# Substitutions in a minibinder against ribosomal protein L30e

The target was the archaeal 50S ribosomal protein L30e.

Target sequence: MVDISRALRTAAKTGSVQFGYKETSDAVSDEEAEAVILARNMPDKHREGVLEAADEHRVPIVEFPGTNVELGPALGEPFSVSAAAILDPGESDILEAAKRSA

Starting minibinder: SNEEWKALKEAILAGDPDVPFIFSELMSKGNKYAKMFYLLLSSKLREYYKSLGVEDDQELTEEQKKEGRKVFLELAKKKPDEFEKEVVLANQ

Co-folded model of the target and the binder:
């Protein structure tokens, strides 16, 4: 089973990740995102927009099992993150987690 | 464990930019002290952003992210002893 927190740390350190629901939606629409990570408590109105963009562009969604307060530090940031885009998974197995979610 | 807590405090005092990853690792392992401490710091950081006029639904600018990283470490350096006191009070 993929340890999501460890996979996210590896992606942040060895790959490329963008933070924020607007930056995530833009990365999906610009065809730059390979996966989207969503916090459990992402507001529905922002979540729906990201989900629609991801579906349109066939980008898989990973449901992070924690809140935005927990997703931030999993990505190496002290502030809350409701959504993030994986631009480059680096050495991480985060895309394996995304395949199971798809 | 006491060793994980000591290592976290040492990283905070050293100003290690990887402190958020260390918190995340400890919380994912079920370390309750790390989680309680992080939630306290996160609440204080959110108060800081509110004092700048940043609402909860606004995305942070790159400058606000940089400042938030600095403020977080400053709070973490001041709070270990205060947090330990707060944990004792909460368990009474």
């Amino acid at each position: 089973m993929v340890d999501i927190s460890r996979a996210l740390r590896t992606a942040a350190k060895t790959g490329s990740v963008q933070f924020g629901y607007k930056e995530t939606s833009d990365a999906v629409s610009d065809e730059e995102a390979e996966a989207v990570i969503l916090a459990r408590n992402m507001p529905d109105k922002h979540r729906e927009g990201v989900l629609e963009a991801a579906d349109e562009h066939r980008v898989p969604i990973v449901e992070f099992p924690g809140t935005n307060v927990e997703l931030g530090p999993a990505l190496g940031e002290p502030f809350s993150v409701s959504a993030a885009a994986i631009l480059d998974p680096g050495e991480s197995d985060i895309l394996e987690a995304a395949k199971r979610s798809a | 464990s006491n060793e994980e807590w000591k290592a976290l405090k040492e990283a905070i005092l050293a100003g290690d930019p990887d402190v958020p990853f260390i918190f995340s690792e400890l919380m994912s392992k079920g370390n309750k002290y790390a989680k309680m401490f992080y939630l306290l710091l996160s609440s204080k950081l959110r108060e800081y952003y509110k004092s700048l006029g940043v609402e909860d639904d606004q995305e942070l600018t790159e400058e606000q992210k940089k400042e938030g990283r600095k403020v977080f470490l400053e709070l973490a350096k001041k709070k270990p002893d205060e947090f330990e006191k707060e944990v004792v009070l909460a368990n009474q």

All structures and changes in binding described here were predicted by computer, and none was measured in the laboratory.

Candidate 1. The starting design served as the first reference, and the substitution F72→V was made in its helix 4, where the phenylalanine rested against target P78. The candidate was a much poorer predicted binder. Valine made no lasting contact with the target, and binder L45 also lost its hold on P78. The short, branched side chain probably could not reach the proline ring that the phenylalanine had helped to cover.

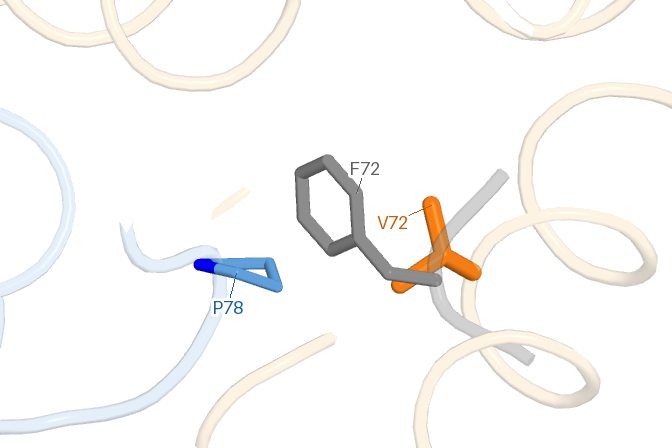
F72→V beside target P78, with the old side chain gray, the new one orange and target residues blue. Only one of the repeated predictions is pictured each time, with dashes for its possible hydrogen bonds; the text goes by what most predictions agree on, which may be fewer bonds.

Candidate 2. S42→M in helix 3 was combined with G68→M in helix 4. Binder S42 had only grazed target V69 and S80, and binder G68 had grazed target P78. The modelled interface deteriorated severely, and the binder could no longer be placed with confidence. Two long side chains may have crowded a close approach to the target, but there was no reliable structure to show this or to single out either one.

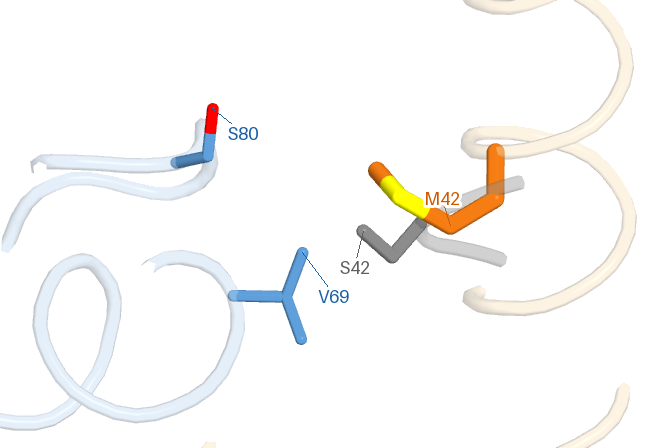
S42→M with target V69 and S80.

Candidate 3. The substitutions were L45→Q and R69→L. Both original binder residues lay against target P78 and F79, and the arginine also formed a salt bridge with target E77. The pair was predicted to be strongly deleterious. Glutamine stayed against F79 and hydrogen-bonded to the P78 backbone, whereas leucine made no steady contact. A new hydrogen bond was apparently poor compensation for a lost charge pair and reduced nonpolar cover.

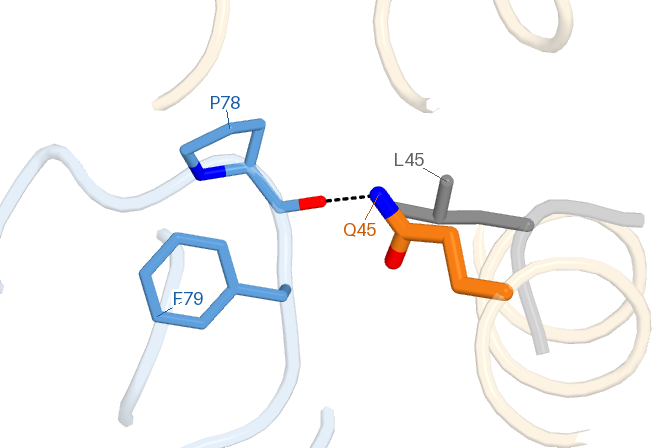
L45→Q with target P78 and F79.

Candidate 4. P20→R was paired with Y49→H. Binder P20, in helix 2, nestled against target P73, G76, E77 and P78, while binder Y49 just brushed target F79. The result was a poorer predicted binder. Arginine gained a salt bridge with E77 and a hydrogen bond to the G76 backbone but gave up P73 and P78, and histidine had no persistent contact. Binder F21 also lost target A74 and L75, suggesting that the new polar bonds came at the expense of a close fit.

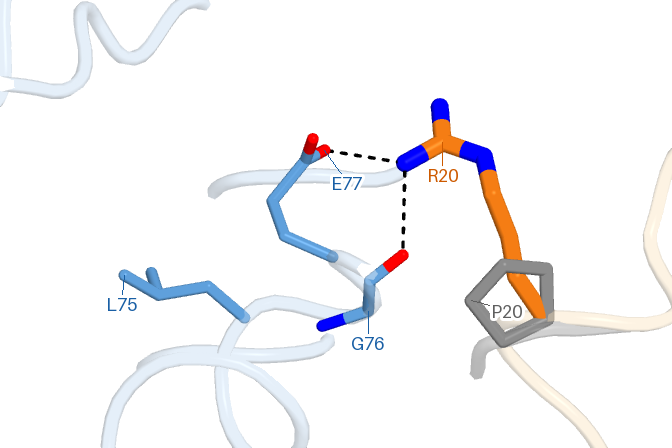
P20→R with target L75, G76 and E77, the old binder superimposed on the new pose.

Candidate 5. This candidate carried S24→Q and L45→I. In the reference, binder S24 touched target P73, and binder L45 met target P78 and F79. The modelled interface deteriorated. Glutamine reached target S5 with a hydrogen bond and touched both P73 and A74, but isoleucine lost the leucine's contacts and binder P20 parted from P73. Branching nearer the backbone may have kept isoleucine from the target loop, although the two substitutions were not tested separately.

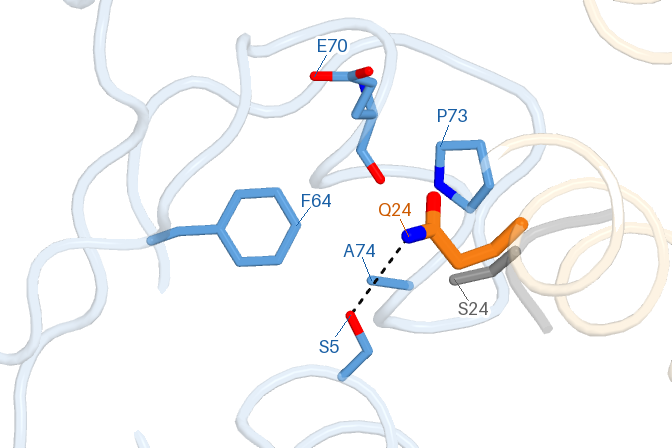
S24→Q with target S5, F64, E70, P73 and A74.

Candidate 6. S28→D replaced a serine in binder helix 2 that made only glancing contact with target S5. The substitution was predicted to be beneficial, and the candidate became the reference. Aspartate formed a salt bridge with target R9, which also gained a hydrogen bond to binder S24. These bonds to an exposed arginine probably outweighed both the nearby negative charge of target D3 and the loss of a salt bridge between binder D18 and target K13.

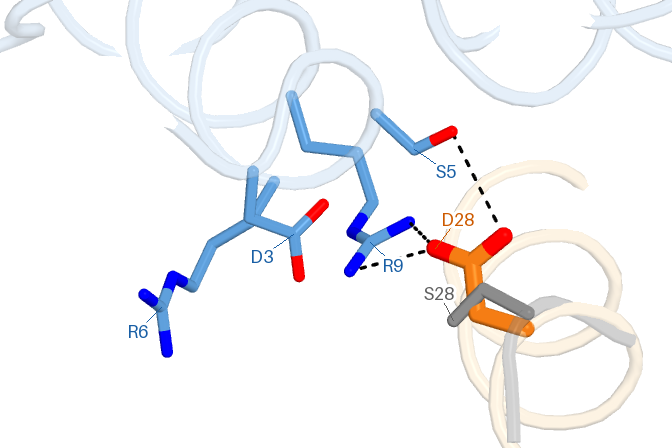
S28→D with target D3, S5, R6 and R9.

Candidate 7. R69→Y was made alone, at the binder arginine that paired with target E77 and leaned on target P78. It gave a poorer predicted binder. Tyrosine kept the P78 contact but could not form the salt bridge, and binder K65 lost contact with target F19. The position therefore appeared to need positive charge as well as bulk, in keeping with candidate 3.

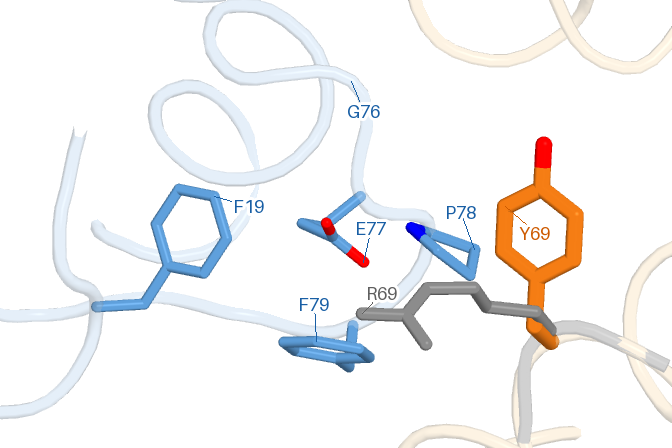
R69→Y with target F19, G76, E77, P78 and F79.

Candidate 8. Y38→F and K65→R were introduced together. Binder Y38 lay against target V69 and P73 and hydrogen-bonded to the target P78 backbone. Binder K65 touched target F19 and F79 and formed a salt bridge with target E23. The modelled interface improved, and both substitutions passed into the new reference. Phenylalanine kept the nonpolar contacts without the hydrogen bond, while arginine kept the lysine's partners and added a hydrogen bond to the F19 backbone. Binder D57 also gained contacts with target F79 and S80. Arginine's extra hydrogen-bond donors offered a plausible explanation, but neither substitution could be credited alone.

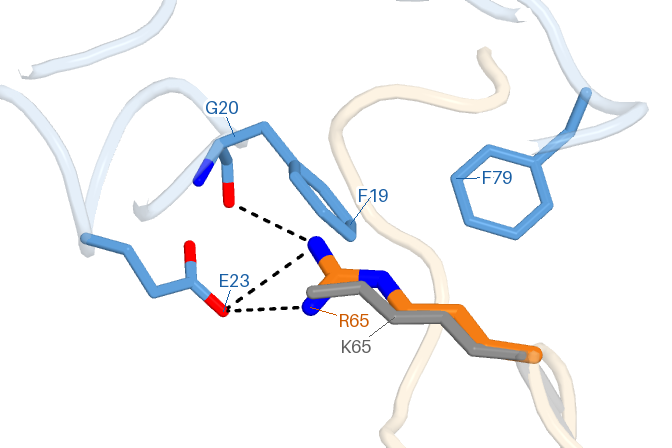
K65→R with target F19, G20, E23 and F79.

Candidate 9. L73→R and K85→R altered two residues of binder helix 4, neither in regular contact with the target. The pair was predicted to be neutral and was not retained. Both arginines likewise stayed clear of the target, so the added positive charge presumably had no partner to act on.

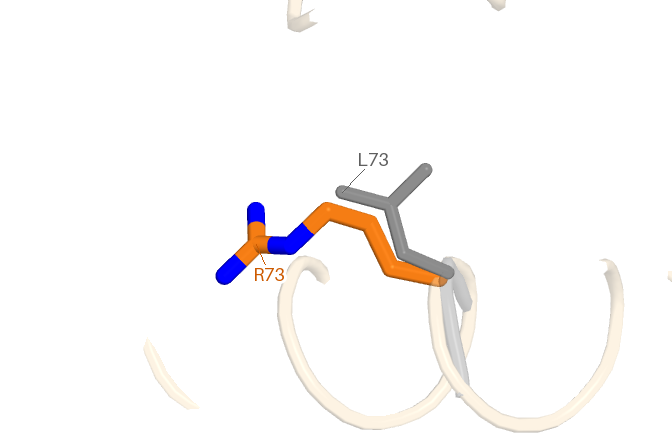
L73→R, with no target residue near enough to be drawn.

Candidate 10. P20→I was combined with L60→V. Binder P20 sat against target P73, G76, E77 and P78, and L60, in a binder loop, touched target F79. The candidate was a far poorer predicted binder. Both new side chains kept the same partners, so their contacts did not explain the size of the effect. Elsewhere, binder E25 lost target R9, and binder D57 lost F79 and its bond to the target S80 backbone, which may have reflected a subtly altered fit.

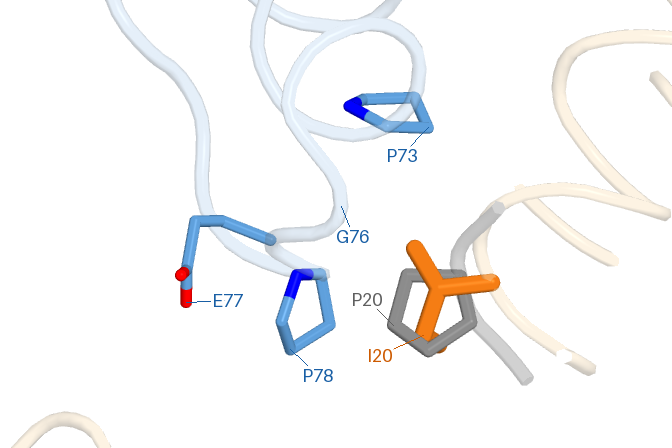
P20→I with target P73, G76, E77 and P78.

Candidate 11. F21→S and E25→Y both fell in binder helix 2. The phenylalanine lay among target R9, A12, K13, L75 and G76, and the glutamate touched R9. The modelled interface deteriorated sharply. Neither replacement engaged the target, the binder settled in a different position, and its P20 lost target P73, E77 and P78. Removing a ring that spanned two target segments was the likeliest cause, though E25→Y may have contributed.

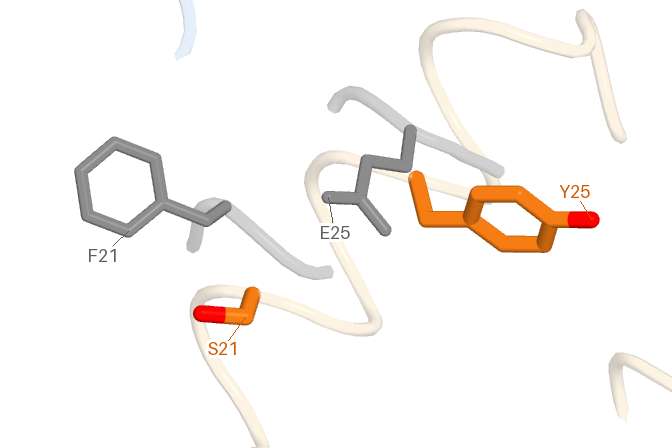
F21→S and E25→Y, with the old binder superimposed on the new pose and no target residue near enough to be drawn.

Candidate 12. E55→P changed a binder loop residue that had no sustained contact with the target. The substitution was predicted to be deleterious. Proline made no contact either, but nearby binder D57 lost its contact with target F79 and its hydrogen bonds to target S80, while binder E59 gained target G20 and Y21. Proline restricts the backbone and may have bent the loop into a less favorable shape.

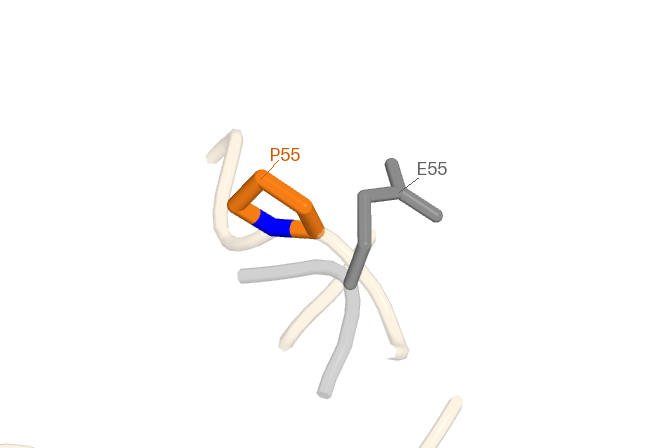
E55→P, with no target residue near enough to be drawn.

Candidate 13. L73→R was tried again, now with P80→V. Both binder positions were in helix 4, without steady target contacts. This was a better predicted binder, and it became the reference with both substitutions. Neither new residue engaged the target, yet binder Q58 gained a contact with target H46 and a hydrogen bond to target S82, and binder E59 hydrogen-bonded to target Y21. Any effect was presumably indirect. The neutral result of candidate 9 pointed toward P80→V, but that substitution was never made alone.

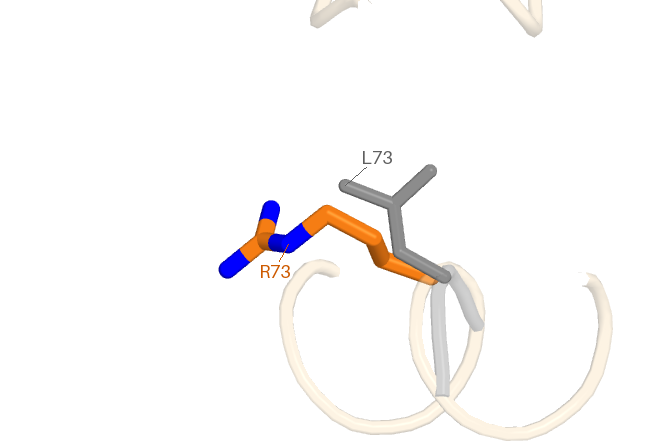
L73→R, with no target residue close enough to appear.

Candidate 14. L60→H replaced the binder loop leucine that rested on target F79. The modelled interface was about as good as before, and the reference was kept. Histidine preserved the F79 contact, while binder D57 traded its hydrogen bond to target S80 for a salt bridge with target K45, and binder Q58 lost target Y21 and H46. The flat imidazole seemed an adequate partner for the aromatic ring, and the other changes may have balanced out.

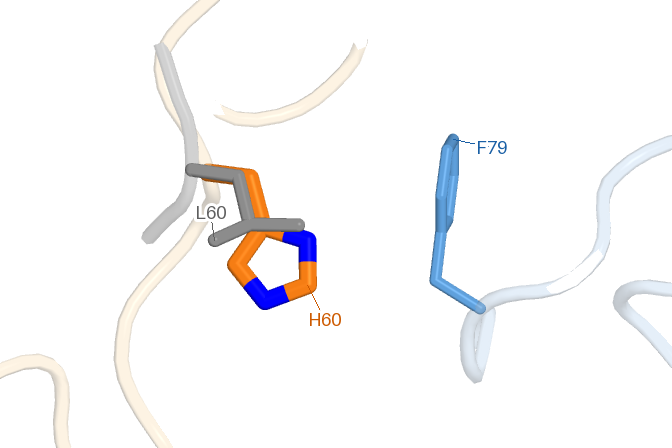
L60→H with target F79.

Candidate 15. The substitutions were D28→L and Q58→E. Binder D28 had a salt bridge with target R9 and a hydrogen bond to target S5, near target D3. Binder Q58 touched target Y21 and H46 and hydrogen-bonded to target S80 and S82. Together the changes were predicted to be deleterious. Leucine merely skimmed S5, and binder S24 lost its bond to R9. Glutamate bonded to S82 and the Y21 backbone but gave up H46 and S80. Undoing the R9 interactions gained in candidate 6 probably accounted for at least part of the decline.

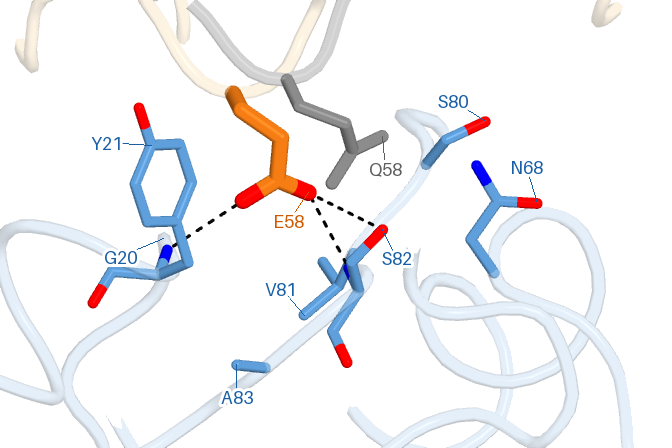
Q58→E with target G20, Y21, N68, S80, V81, S82 and A83.

Candidate 16. F21→W was paired with G68→M. Binder F21 contacted target R9, A12, K13, A74, L75 and G76, whereas binder G68 lay at the fringe of target P78. The candidate was a poorer predicted binder. Tryptophan hydrogen-bonded to the A74 backbone but lost A12, and methionine only brushed P78 and target F79. Binder S24 and D28 both lost their bonds to R9. The larger ring may have disturbed that arginine, although a contribution from the methionine could not be excluded.

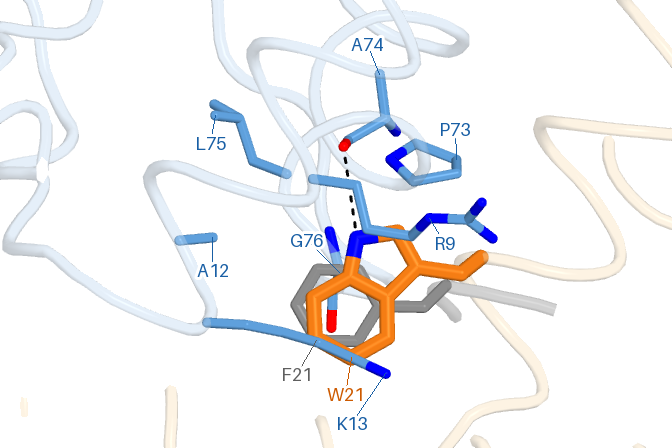
F21→W with target R9, A12, K13, P73, A74, L75 and G76.

Candidate 17. P20→W was combined with R69→I. Binder P20 touched target P73, G76 and E77, while binder R69 paired with E77 and lay across target P78 and F79. The combination was predicted to be highly deleterious. Tryptophan kept the proline's partners and added P78, and isoleucine still met P78 and F79, but the salt bridge was gone and binder L45 lost P78. The missing charge fitted the other replacements of R69, and the bulky tryptophan may have added strain.

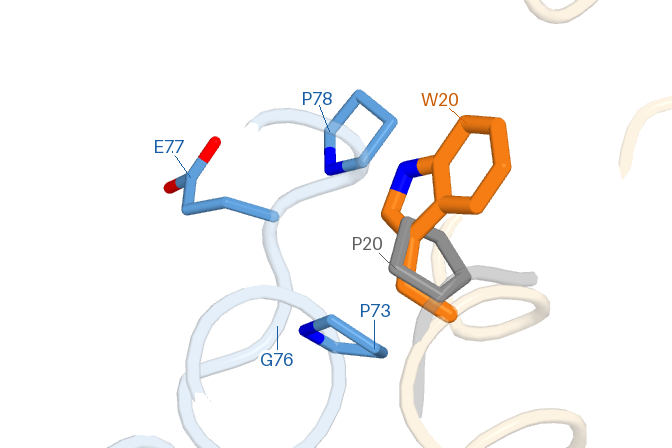
P20→W with target P73, G76, E77 and P78.

Candidate 13 was the best design overall, carrying S28→D, Y38→F, K65→R, L73→R and P80→V. It was a far better predicted binder than the starting design, and its interface was modelled with confidence.

Final minibinder: SNEEWKALKEAILAGDPDVPFIFSELMDKGNKYAKMFFLLLSSKLREYYKSLGVEDDQELTEEQRKEGRKVFRELAKKKVDEFEKEVVLANQ

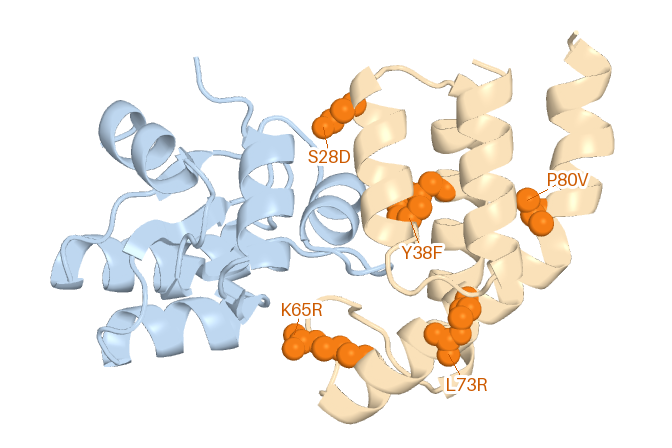
The final complex, with the target pale blue, the binder pale orange and the side chains that differ from the start as orange spheres.

The predictions favored a closely fitted nonpolar surface over target residues P73 to F79. On the binder, this meant phenylalanine at 21, reaching across to target R9, A12 and K13, with proline at 20, an aromatic ring at 38, leucine at 45 and phenylalanine at 72. Position 60 accepted leucine or histidine against target F79. Of these preferences, only those at 60 and 72 were tested by single substitutions.

Around that surface, the predictions favored complementary charges: aspartate at binder position 28 for target R9, arginine at 69 for target E77, and arginine at 65 for target E23 and the neighboring F19. The binder's loop residues D57, Q58 and E59 supplied polar contacts to target Y21, K22, S80 and S82. The changes to avoid were those found in poorer predicted binders: removing the charge at 28 or 69, shortening the side chain at 72, resizing the ring at 21, replacing P20, placing methionine at 68 (especially together with 42), and putting proline into the loop at 55.